# Variants of a minibinder against a bacterial putative restriction endonuclease domain-containing protein

Target sequence: MQLQLSQIDVQPGQRLVLKNISWDDFEQILVELGDRRASRIAYYQGILEIKVPLAGHESGKENIGNLVKVILEELDIEFASLGSTTFKRQVMNAGVEPDACFYIQNEAAIRGKERIDLNFDPPPDLAIEIDLTSDSEIKKNSYAALGVPELWIYDGRSLKIYLLQDRQYVTTEQSQIFPNLPILTAIPQYVTQSRVEGRNVAIKAFRRWVIEFTRTLPNN

Starting binder sequence: SIFKKFFKIYRRIRKEGGKTYRQIAAEASEELFEKENLSEEEELAILLFPAYTYGPGPENERIAKQ

Predicted structure:
């Protein structure tokens, strides 16, 4: 007697870790699953992680992504946002699907491309993970192997910023992408405002705050 | 590999039409288990994989109806 699929109930925020998964199996899994799924996948050195996101994950993902876009717009910085694109590279045995990602410094290098191939294209400058339970070393190792220089992890209350240094992530209080903005305090504050007072209220308030904050910086 | 064999069966059943992703995965798992002498770990991986991929119960049914 064995379990049947109908008897299995996976709660939001839980994860499955499969070991001894070859690169060929990982690629075949991606092809067969397509984009009709609630899960996110990460792969590093034969270890595959499949995670069911928490309730409200899509709201938090959209809120933080929109705040980042406001900053880039007001600073007149060109960017591309690729959402949950699967980034992978076989020679590094690494793959990951970010909740959000941004090409900023590298925007021109991928402008107009239909597909990203990390054998020839740079990784995103920023990846964002929205996950109350995301302490997964698999995702951090994958991002590090792919060379993503800045990683944000939002747990629903607070934001952590990681910078890639010597192939490892270290925490920081200052974003390299937005060094003159108090990202760690502002982002969670305005995400909370969006949930309590409404999306448009929060975005309008944040945009005013960004404009005012940048006017207090030196004009160099 | 075990996933290669699973998806070969999965694709064949999917082509028959009229089934949800969860139904196709269940039938592919049953056929695979009948045809192959899998370890308990391999069987569990094949059962848990679609559960985590498509979500359990209500979430899985919501996706299947789209």
């Amino acid at each position: 007697m064995q379990l049947q699929l109908s008897q299995i109930d996976v709660q939001p925020g839980q994860r499955l870790v499969l070991k001894n998964i070859s690169w060929d199996d990982f690629e075949q899994i991606l092809v067969e699953l397509g984009d009709r799924r609630a899960s996110r996948i990460a792969y590093y050195q034969g270890i595959l992680e499949i995670k069911v996101p928490l309730a409200g994950h899509e709201s938090g993902k959209e809120n933080i992504g929109n705040l980042v876009k406001v900053i880039l717009e007001e600073l007149d910085i060109e960017f591309a946002s690729l959402g949950s694109t699967t980034f992978k590279r076989q020679v590094m045995n690494a793959g990951v699907e970010p909740d959000a990602c941004f090409y900023i410094q590298n925007e021109a290098a991928i402008r107009g491309k239909e597909r990203i191939d990390l054998n020839f294209d740079p990784p995103p400058d920023l990846a964002i993970e929205i996950d109350l339970t995301s302490d997964s070393e698999i995702k951090k190792n994958s991002y590090a192997a792919l060379g993503v220089p800045e990683l944000w992890i939002y747990d629903g209350r607070s934001l952590k910023i990681y910078l890639l240094q010597d192939r490892q992530y270290v925490t920081t209080e200052q974003s390299q992408i937005f060094p003159n903005l108090p990202i760690l305090t502002a982002i969670p504050q305005y995400v909370t405002q969006s949930r309590v007072e409404g999306r448009n209220v929060a975005i309008k308030a944040f945009r005013r705050w960004v404009i005012e904050f940048t006017r207090t910086l030196p004009n160099n | 590999s075990i996933f290669k064999k699973f998806f070969k069966i999965y694709r064949r059943i999917r082509k028959e039409g009229g089934k949800t992703y969860r139904q196709i995965a269940a039938e592919a798992s049953e056929e695979l288990f009948e045809k192959e002498n899998l370890s308990e770990e391999e069987e569990l991986a094949i059962l848990l994989f679609p559960a985590y991929t498509y979500g359990p119960g209500p979430e899985n049914e919501r996706i299947a109806k789209q």

All structures and changes in binding described here are predicted by computation, and none is measured.

## Binder helix 3 and the N-terminus

The first design carries p.Tyr52Phe in helix 3 and shows a large predicted gain over the starting binder. Both rings lie against target Val10, Gln14, Arg15, Leu16 and Ile50, mostly strand residues, and phenylalanine also reaches target Val52. This largely nonpolar site probably suits a ring with no hydroxyl to bury. The gain comes even though binder Phe49 loses contact with target Ile29 and Ile50, and this variant becomes the working design.

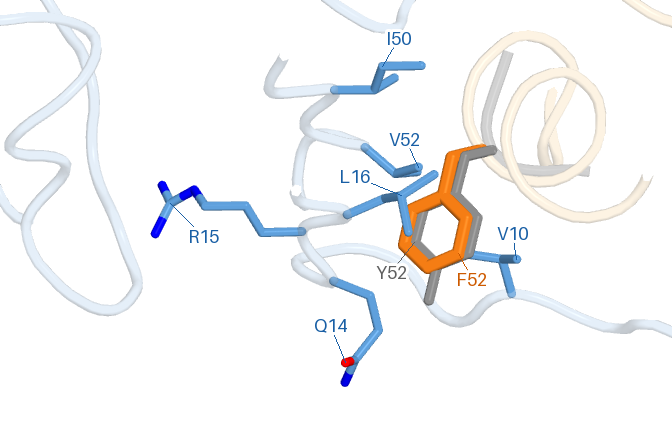
Binder p.Tyr52Phe with target Val10, Gln14, Arg15, Leu16, Ile50 and Val52; the old side chain is gray, the new one orange and the target residues blue. Each close-up shows one of several predicted models, with close polar atoms joined by dashes; the description keeps to bonds found in a majority of the models.

One helical turn earlier, p.Phe49Tyr is computed to be unfavorable. Phenylalanine touches target Leu33 in the working design, while tyrosine meets target Ile29 and Ile50 as well. These aliphatic side chains cannot hydrogen-bond to a hydroxyl, so the cost of removing it from water may outweigh the wider contact. The binder keeps Phe49.

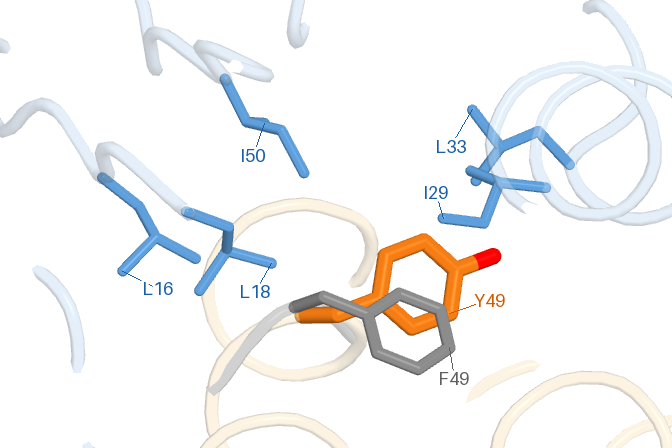
Binder p.Phe49Tyr with target Leu16, Leu18, Ile29, Leu33 and Ile50.

Also in helix 3, p.Glu43Lys is predicted to impair binding severely and is dropped. The glutamate has no consistent partner on the target, yet the lysine variant cannot be placed reliably in the complex. Direct contacts do not explain this result, although reversing a charge could disturb the binder's own fold or its longer-range electrostatics.

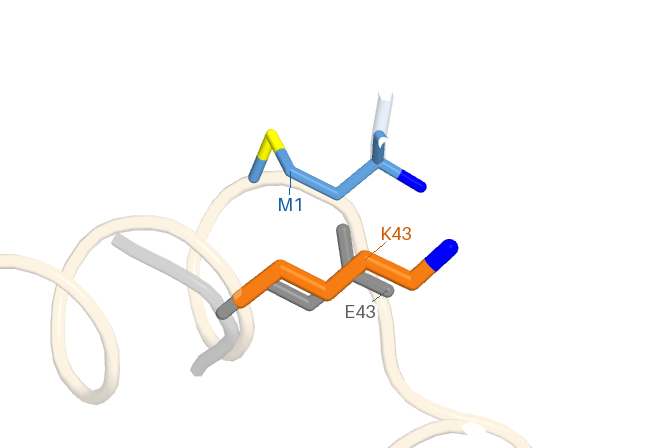
Binder p.Glu43Lys, superimposed on the working design's pose, with target Met1.

At the binder's N-terminus, p.Ser1Asn ranks far lower than the working design. Serine forms a hydrogen bond with Asp25 on a target helix, whereas asparagine leaves the binding mode uncertain. Asparagine can also donate hydrogen bonds, so the short reach of the serine hydroxyl may be what matters here. Serine is retained.

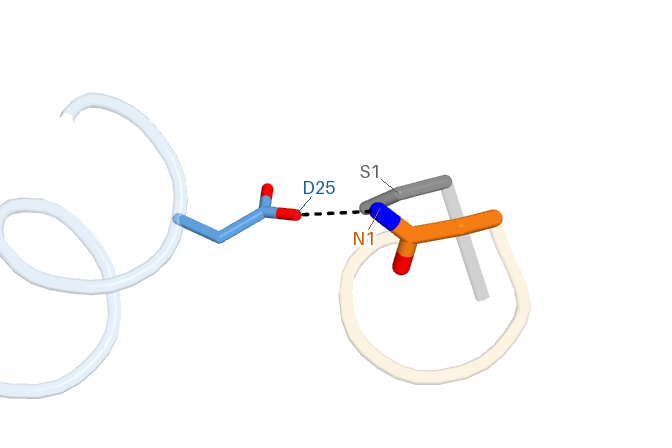
Binder p.Ser1Asn with target Asp25.

Back in helix 3, p.Leu47Tyr leaves predicted binding essentially unchanged. Leucine rests against target Leu3, Gln4, Leu5 and Ile8. Tyrosine keeps the contacts with Leu3 and Ile8 and hydrogen-bonds to the target backbone at Met1 and Leu3. Elsewhere, binder Lys4 gains a salt bridge to target Asp25, while binder Arg22 loses its hydrogen bonds to the target backbone. The gains and losses may cancel, and the mutation is not adopted.

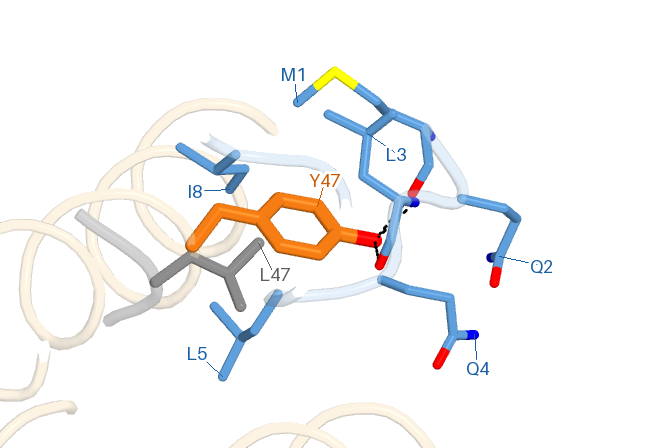
Binder p.Leu47Tyr with target Met1, Gln2, Leu3, Gln4, Leu5 and Ile8.

A design combining p.Leu48Ile, p.Phe49Leu and p.Tyr54His, all in helix 3, is expected to be a weaker binder. Binder Ile48 still meets target Leu16 but no longer Ile8, binder Leu49 touches target Ile29 as well as Leu33, and binder His54 stays on target Leu33. Binder Phe3, Arg11 and Phe52 also lose packing against target Ile29, Glu32 and Val52, respectively. The reshaped helix face seems to fit less well, but no single mutation can be blamed, and none is kept.

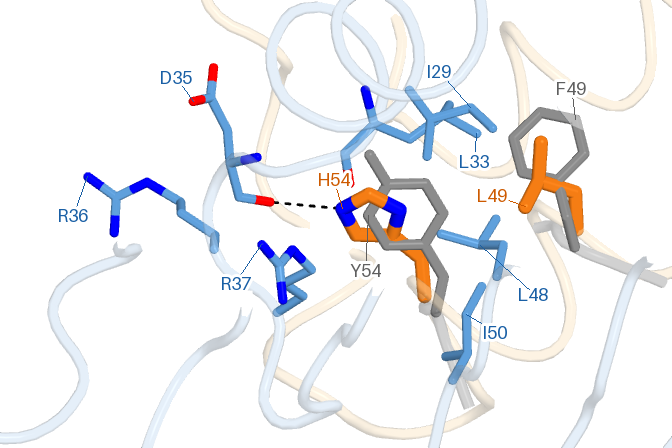
Binder p.Phe49Leu and p.Tyr54His with target Ile29, Leu33, Asp35, Arg36, Arg37, Leu48 and Ile50.

## The target's helices and N-terminal segment

In binder helix 1, p.Phe3Lys produces a large predicted loss. Phenylalanine covers target Ile21, Asp25 and Ile29, and the lysine variant has no well-defined position on the target. Although lysine could in principle pair with the aspartate, the isoleucines probably need a broad nonpolar partner. Phe3 stays in the binder.

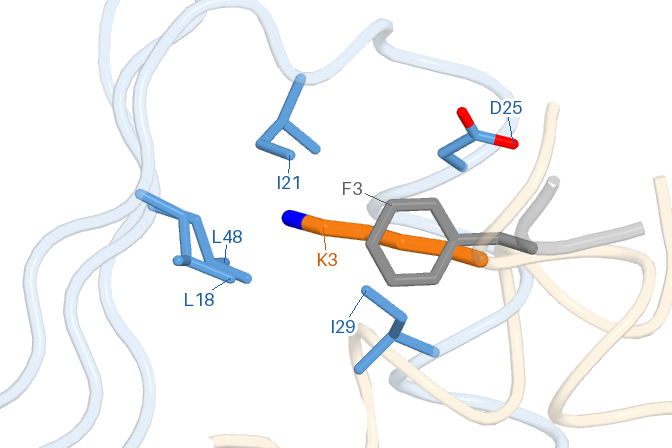
Binder p.Phe3Lys, superimposed on the working design's pose, with target Leu18, Ile21, Asp25, Ile29 and Leu48.

Within helix 3, p.Pro50Ala is predicted to improve binding. Alanine touches target Leu5, as proline does, and the differences appear elsewhere. Binder Phe49 regains target Ile29 and Ile50 and binder Tyr21 settles against target Arg36, while binder Arg22 lets go of target Leu5 and Ile8. Proline lacks the amide hydrogen used in helical hydrogen bonding, so alanine may allow a more regular helix that seats the neighboring ring better. The mutation joins p.Tyr52Phe in the working design.

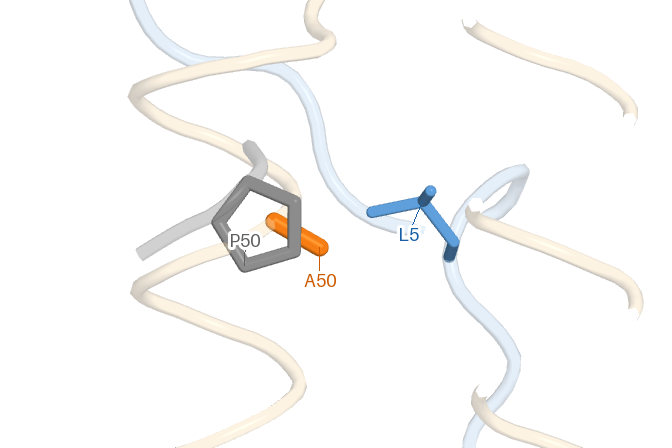
Binder p.Pro50Ala with target Leu5.

Together, p.Ser1Lys, p.Ala25Tyr and p.Glu43Gly are computed to be strongly unfavorable. In the working design, binder Ser1 bonds to target Asp25, while binder Ala25 in helix 2 and Glu43 in helix 3 only graze target Leu5 and Met1, respectively. The variant yields no dependable model of the complex and is set aside. Loss of the serine bond, added bulk and a helix-loosening glycine are all possible causes that this design cannot separate.

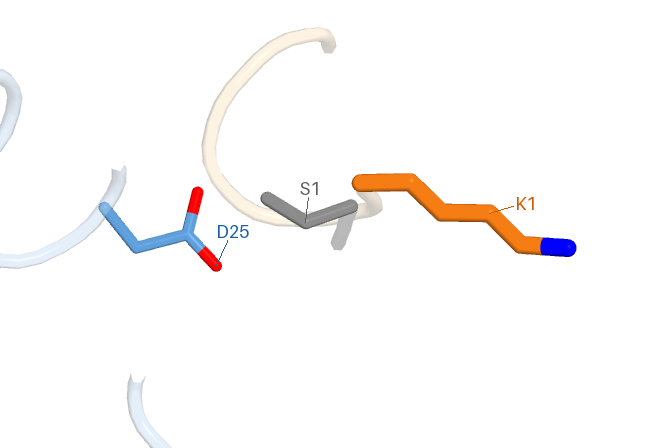
Binder p.Ser1Lys with target Asp25.

## The binder's C-terminal loop

The mutation p.Glu59Asp is computed to be neutral. Either acidic side chain makes only glancing contact with Arg36 and Ala38 in a target loop. Shortening it by a methylene group preserves the charge and apparently disturbs little, and the working design keeps glutamate.

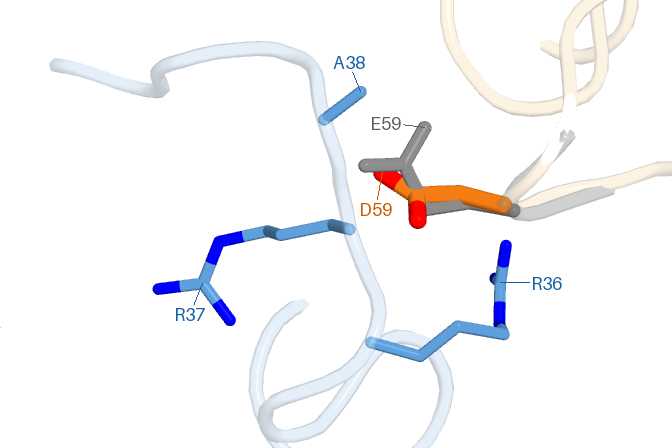
Binder p.Glu59Asp with target Arg36, Arg37 and Ala38.

At the adjacent position, p.Asn60Trp ranks about level with the working design. Asparagine hydrogen-bonds to target Arg36, whereas tryptophan lies against target Arg37. Binder Pro56 gains contact with target Val52 and binder Glu59 bonds to the backbone of target Ala38, but binder Tyr21 and Thr53 lose packing against target Arg36 and Ile50, respectively. The exchange appears roughly even, and it is not carried forward.

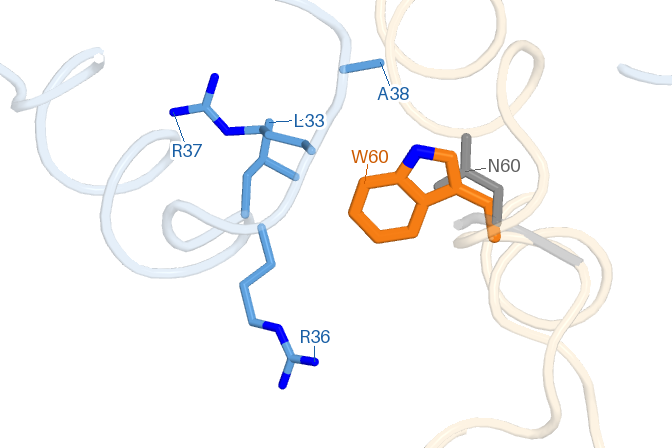
Binder p.Asn60Trp with target Leu33, Arg36, Arg37 and Ala38.

## Binder helices 1 and 2

In helix 2, p.Ala26Leu brings no appreciable change in predicted binding. Alanine already meets target Leu5, and leucine extends the contact to target Ser6. There seems to be room for a larger residue, but a small polar serine probably offers it little hydrophobic surface. Alanine is retained.

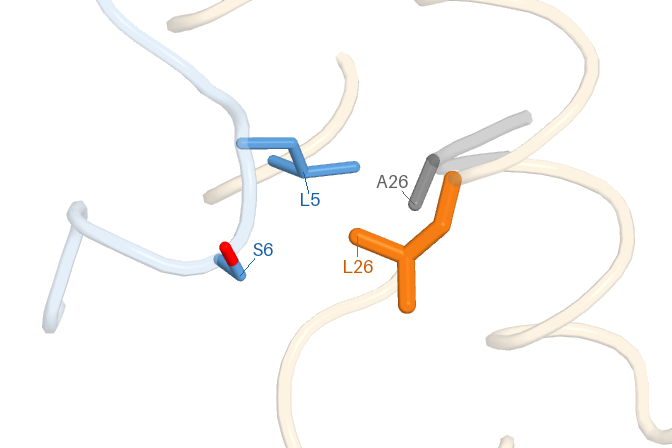
Binder p.Ala26Leu with target Leu5 and Ser6.

One turn along, a design with p.Glu30Lys is expected to bind about as well as the working design. Glutamate only brushes target Gln4, and lysine finds no lasting partner. The sign of the charge appears to matter little at this peripheral site, unlike at binder position 43. The working design is unchanged.

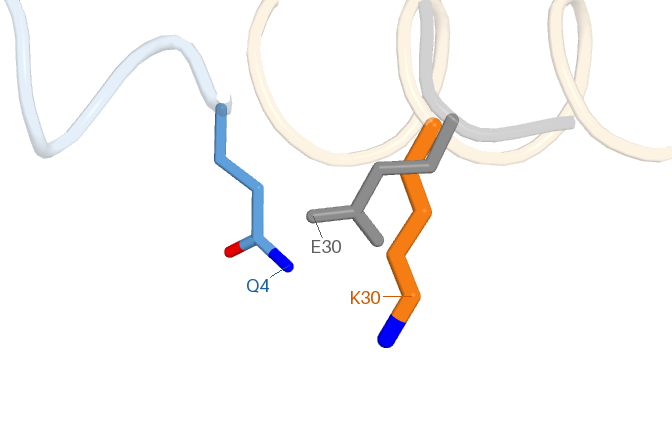
Binder p.Glu30Lys with target Gln4.

In helix 1, p.Arg11Trp gives neither a predicted gain nor a loss. Arginine lies along target Glu32 and forms a salt bridge with it. Tryptophan covers the same residue and supplies a hydrogen bond instead, which suggests that a large hydrogen-bond donor can serve here without a positive charge. Arginine remains in place.

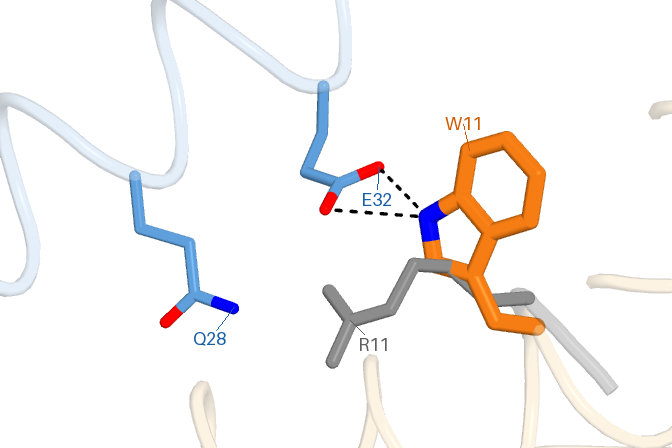
Binder p.Arg11Trp with target Gln28 and Glu32.

## The face of binder helix 3 and its surroundings

The helix 3 mutation p.Ala51Leu is predicted to impair binding greatly. Alanine sits against target Ile8, and leucine reaches further, to target Asp9 and Val10. The added contacts do not in themselves explain the loss. One possibility is that the larger side chain crowds this target loop, which also borders binder Phe52. The binder keeps alanine.

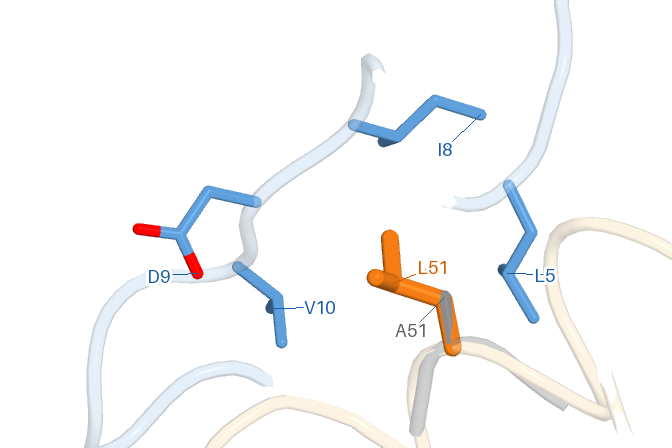
Binder p.Ala51Leu with target Leu5, Ile8, Asp9 and Val10.

On the same helix, p.Phe49Asp ranks far lower and is discarded. Phenylalanine lies against target Ile29 and Ile50, whereas the aspartate variant cannot be positioned with confidence. A short, charged side chain would leave these residues poorly covered and be costly to bury. Together with the milder predicted loss for tyrosine, this suggests that the patch prefers a wholly nonpolar partner.

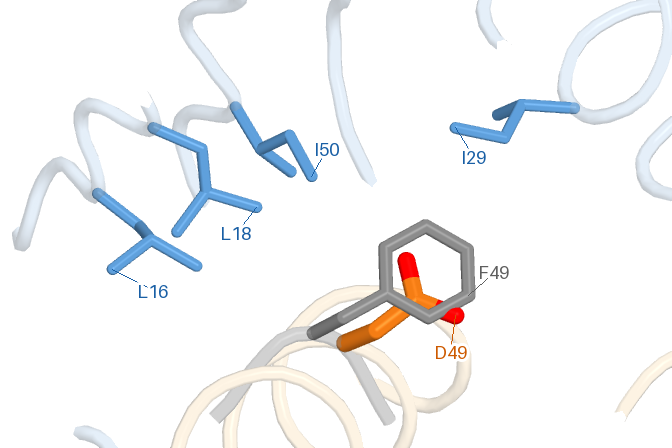
Binder p.Phe49Asp, superimposed on the working design's pose, with target Leu16, Leu18, Ile29 and Ile50.

Combining p.Phe3Trp in helix 1 with p.Glu43Phe and p.Phe52Glu in helix 3 gives a large predicted loss. Binder Trp3 adds target Leu18 to the contacts of the smaller ring, and binder Phe43 meets target Leu3 where glutamate only skimmed target Met1. Binder Glu52 keeps target Leu16 and Ile50 and bonds to the backbone of target Val52, but gives up target Val10, Gln14, Arg15 and Ser39. Placing a charge in the aromatic site is a plausible cause, though its effect is not isolated. None of these mutations is retained.

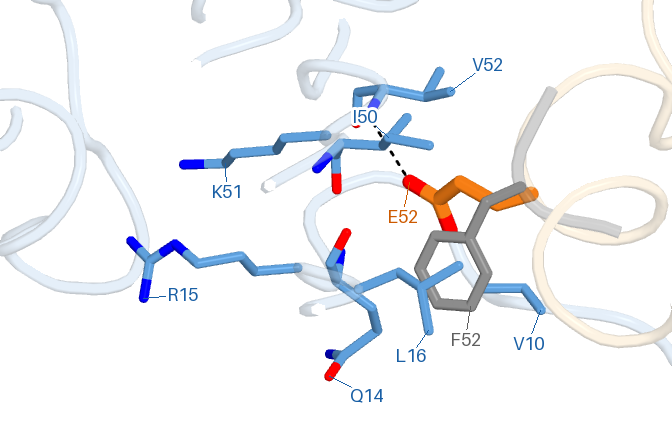
Binder p.Phe52Glu with target Val10, Gln14, Arg15, Leu16, Ile50, Lys51 and Val52.

Combining p.Tyr10Met in helix 1, p.Ala45Ile in helix 3 and p.Glu61Asp in the C-terminal loop is computed to be favorable. Binder position 10 loses a marginal contact with target Glu32, position 45 gains one with target Leu18, and position 61 has no regular target partner before or after. Binder Pro56 now rests on target Val52. These small shifts do not clearly explain the gain or tie it to one mutation, and all three enter the working design.

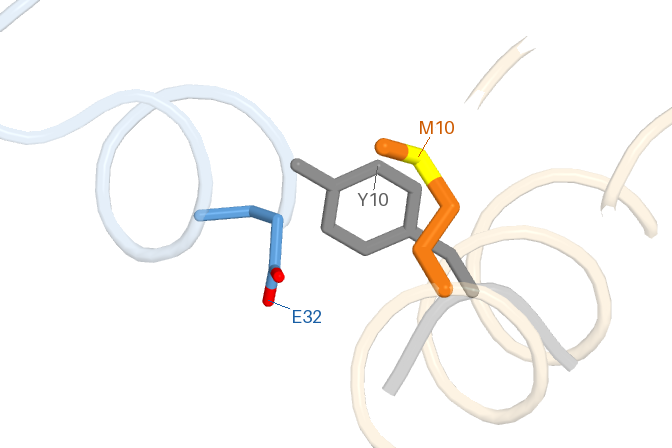
Binder p.Tyr10Met with target Glu32.

## The interface as a whole

The highest-ranked design carries p.Tyr10Met, p.Ala45Ile, p.Pro50Ala, p.Tyr52Phe and p.Glu61Asp. It is expected to be a much stronger binder than the starting design, and its interface is modelled with confidence.

Final binder sequence: SIFKKFFKIMRRIRKEGGKTYRQIAAEASEELFEKENLSEEEELIILLFAAFTYGPGPENDRIAKQ

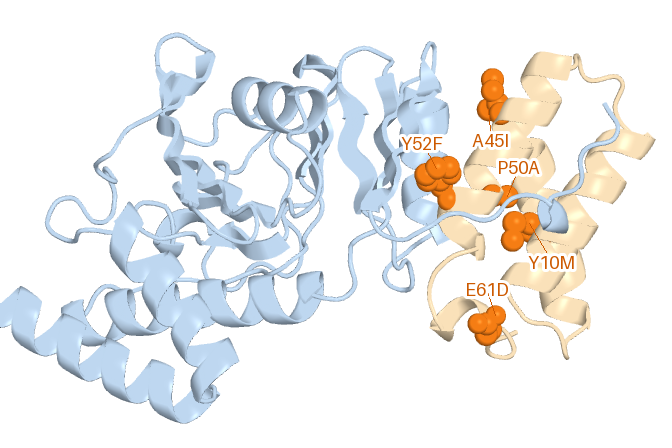
The final complex, with the target in pale blue, the binder in pale orange and the side chains that differ from the start as orange spheres.

The predictions favor a binder whose helix 3 presents a nonpolar face to the target. Phenylalanine is the preferred residue among those tried at binder position 52, against target Val10, Leu16 and Ile50, and at position 49, against target Ile29 and Ile50. Between these rings, alanine is favored over proline at position 50 and over leucine at position 51, facing target Leu5 and Ile8, respectively. Binder Leu47, Leu48, Thr53 and Tyr54 complete this face.

Beyond that helix, the predictions favor binder Ser1 as a small hydrogen-bond donor to target Asp25, and binder Phe3 as a nonpolar cover for target Ile21 and Ile29. Target Glu32 accepts either arginine or tryptophan at binder position 11. They also favor keeping binder Glu43, although it makes little direct contact. Binder positions 26, 30, 47, 59 and 60 tolerate the substitutions tried, without a predicted gain.

The changes to avoid, by these predictions, are hydroxyls or charges at binder positions 49 and 52, lysine at positions 3 and 43, replacement of Ser1, proline at position 50 and added bulk at position 51.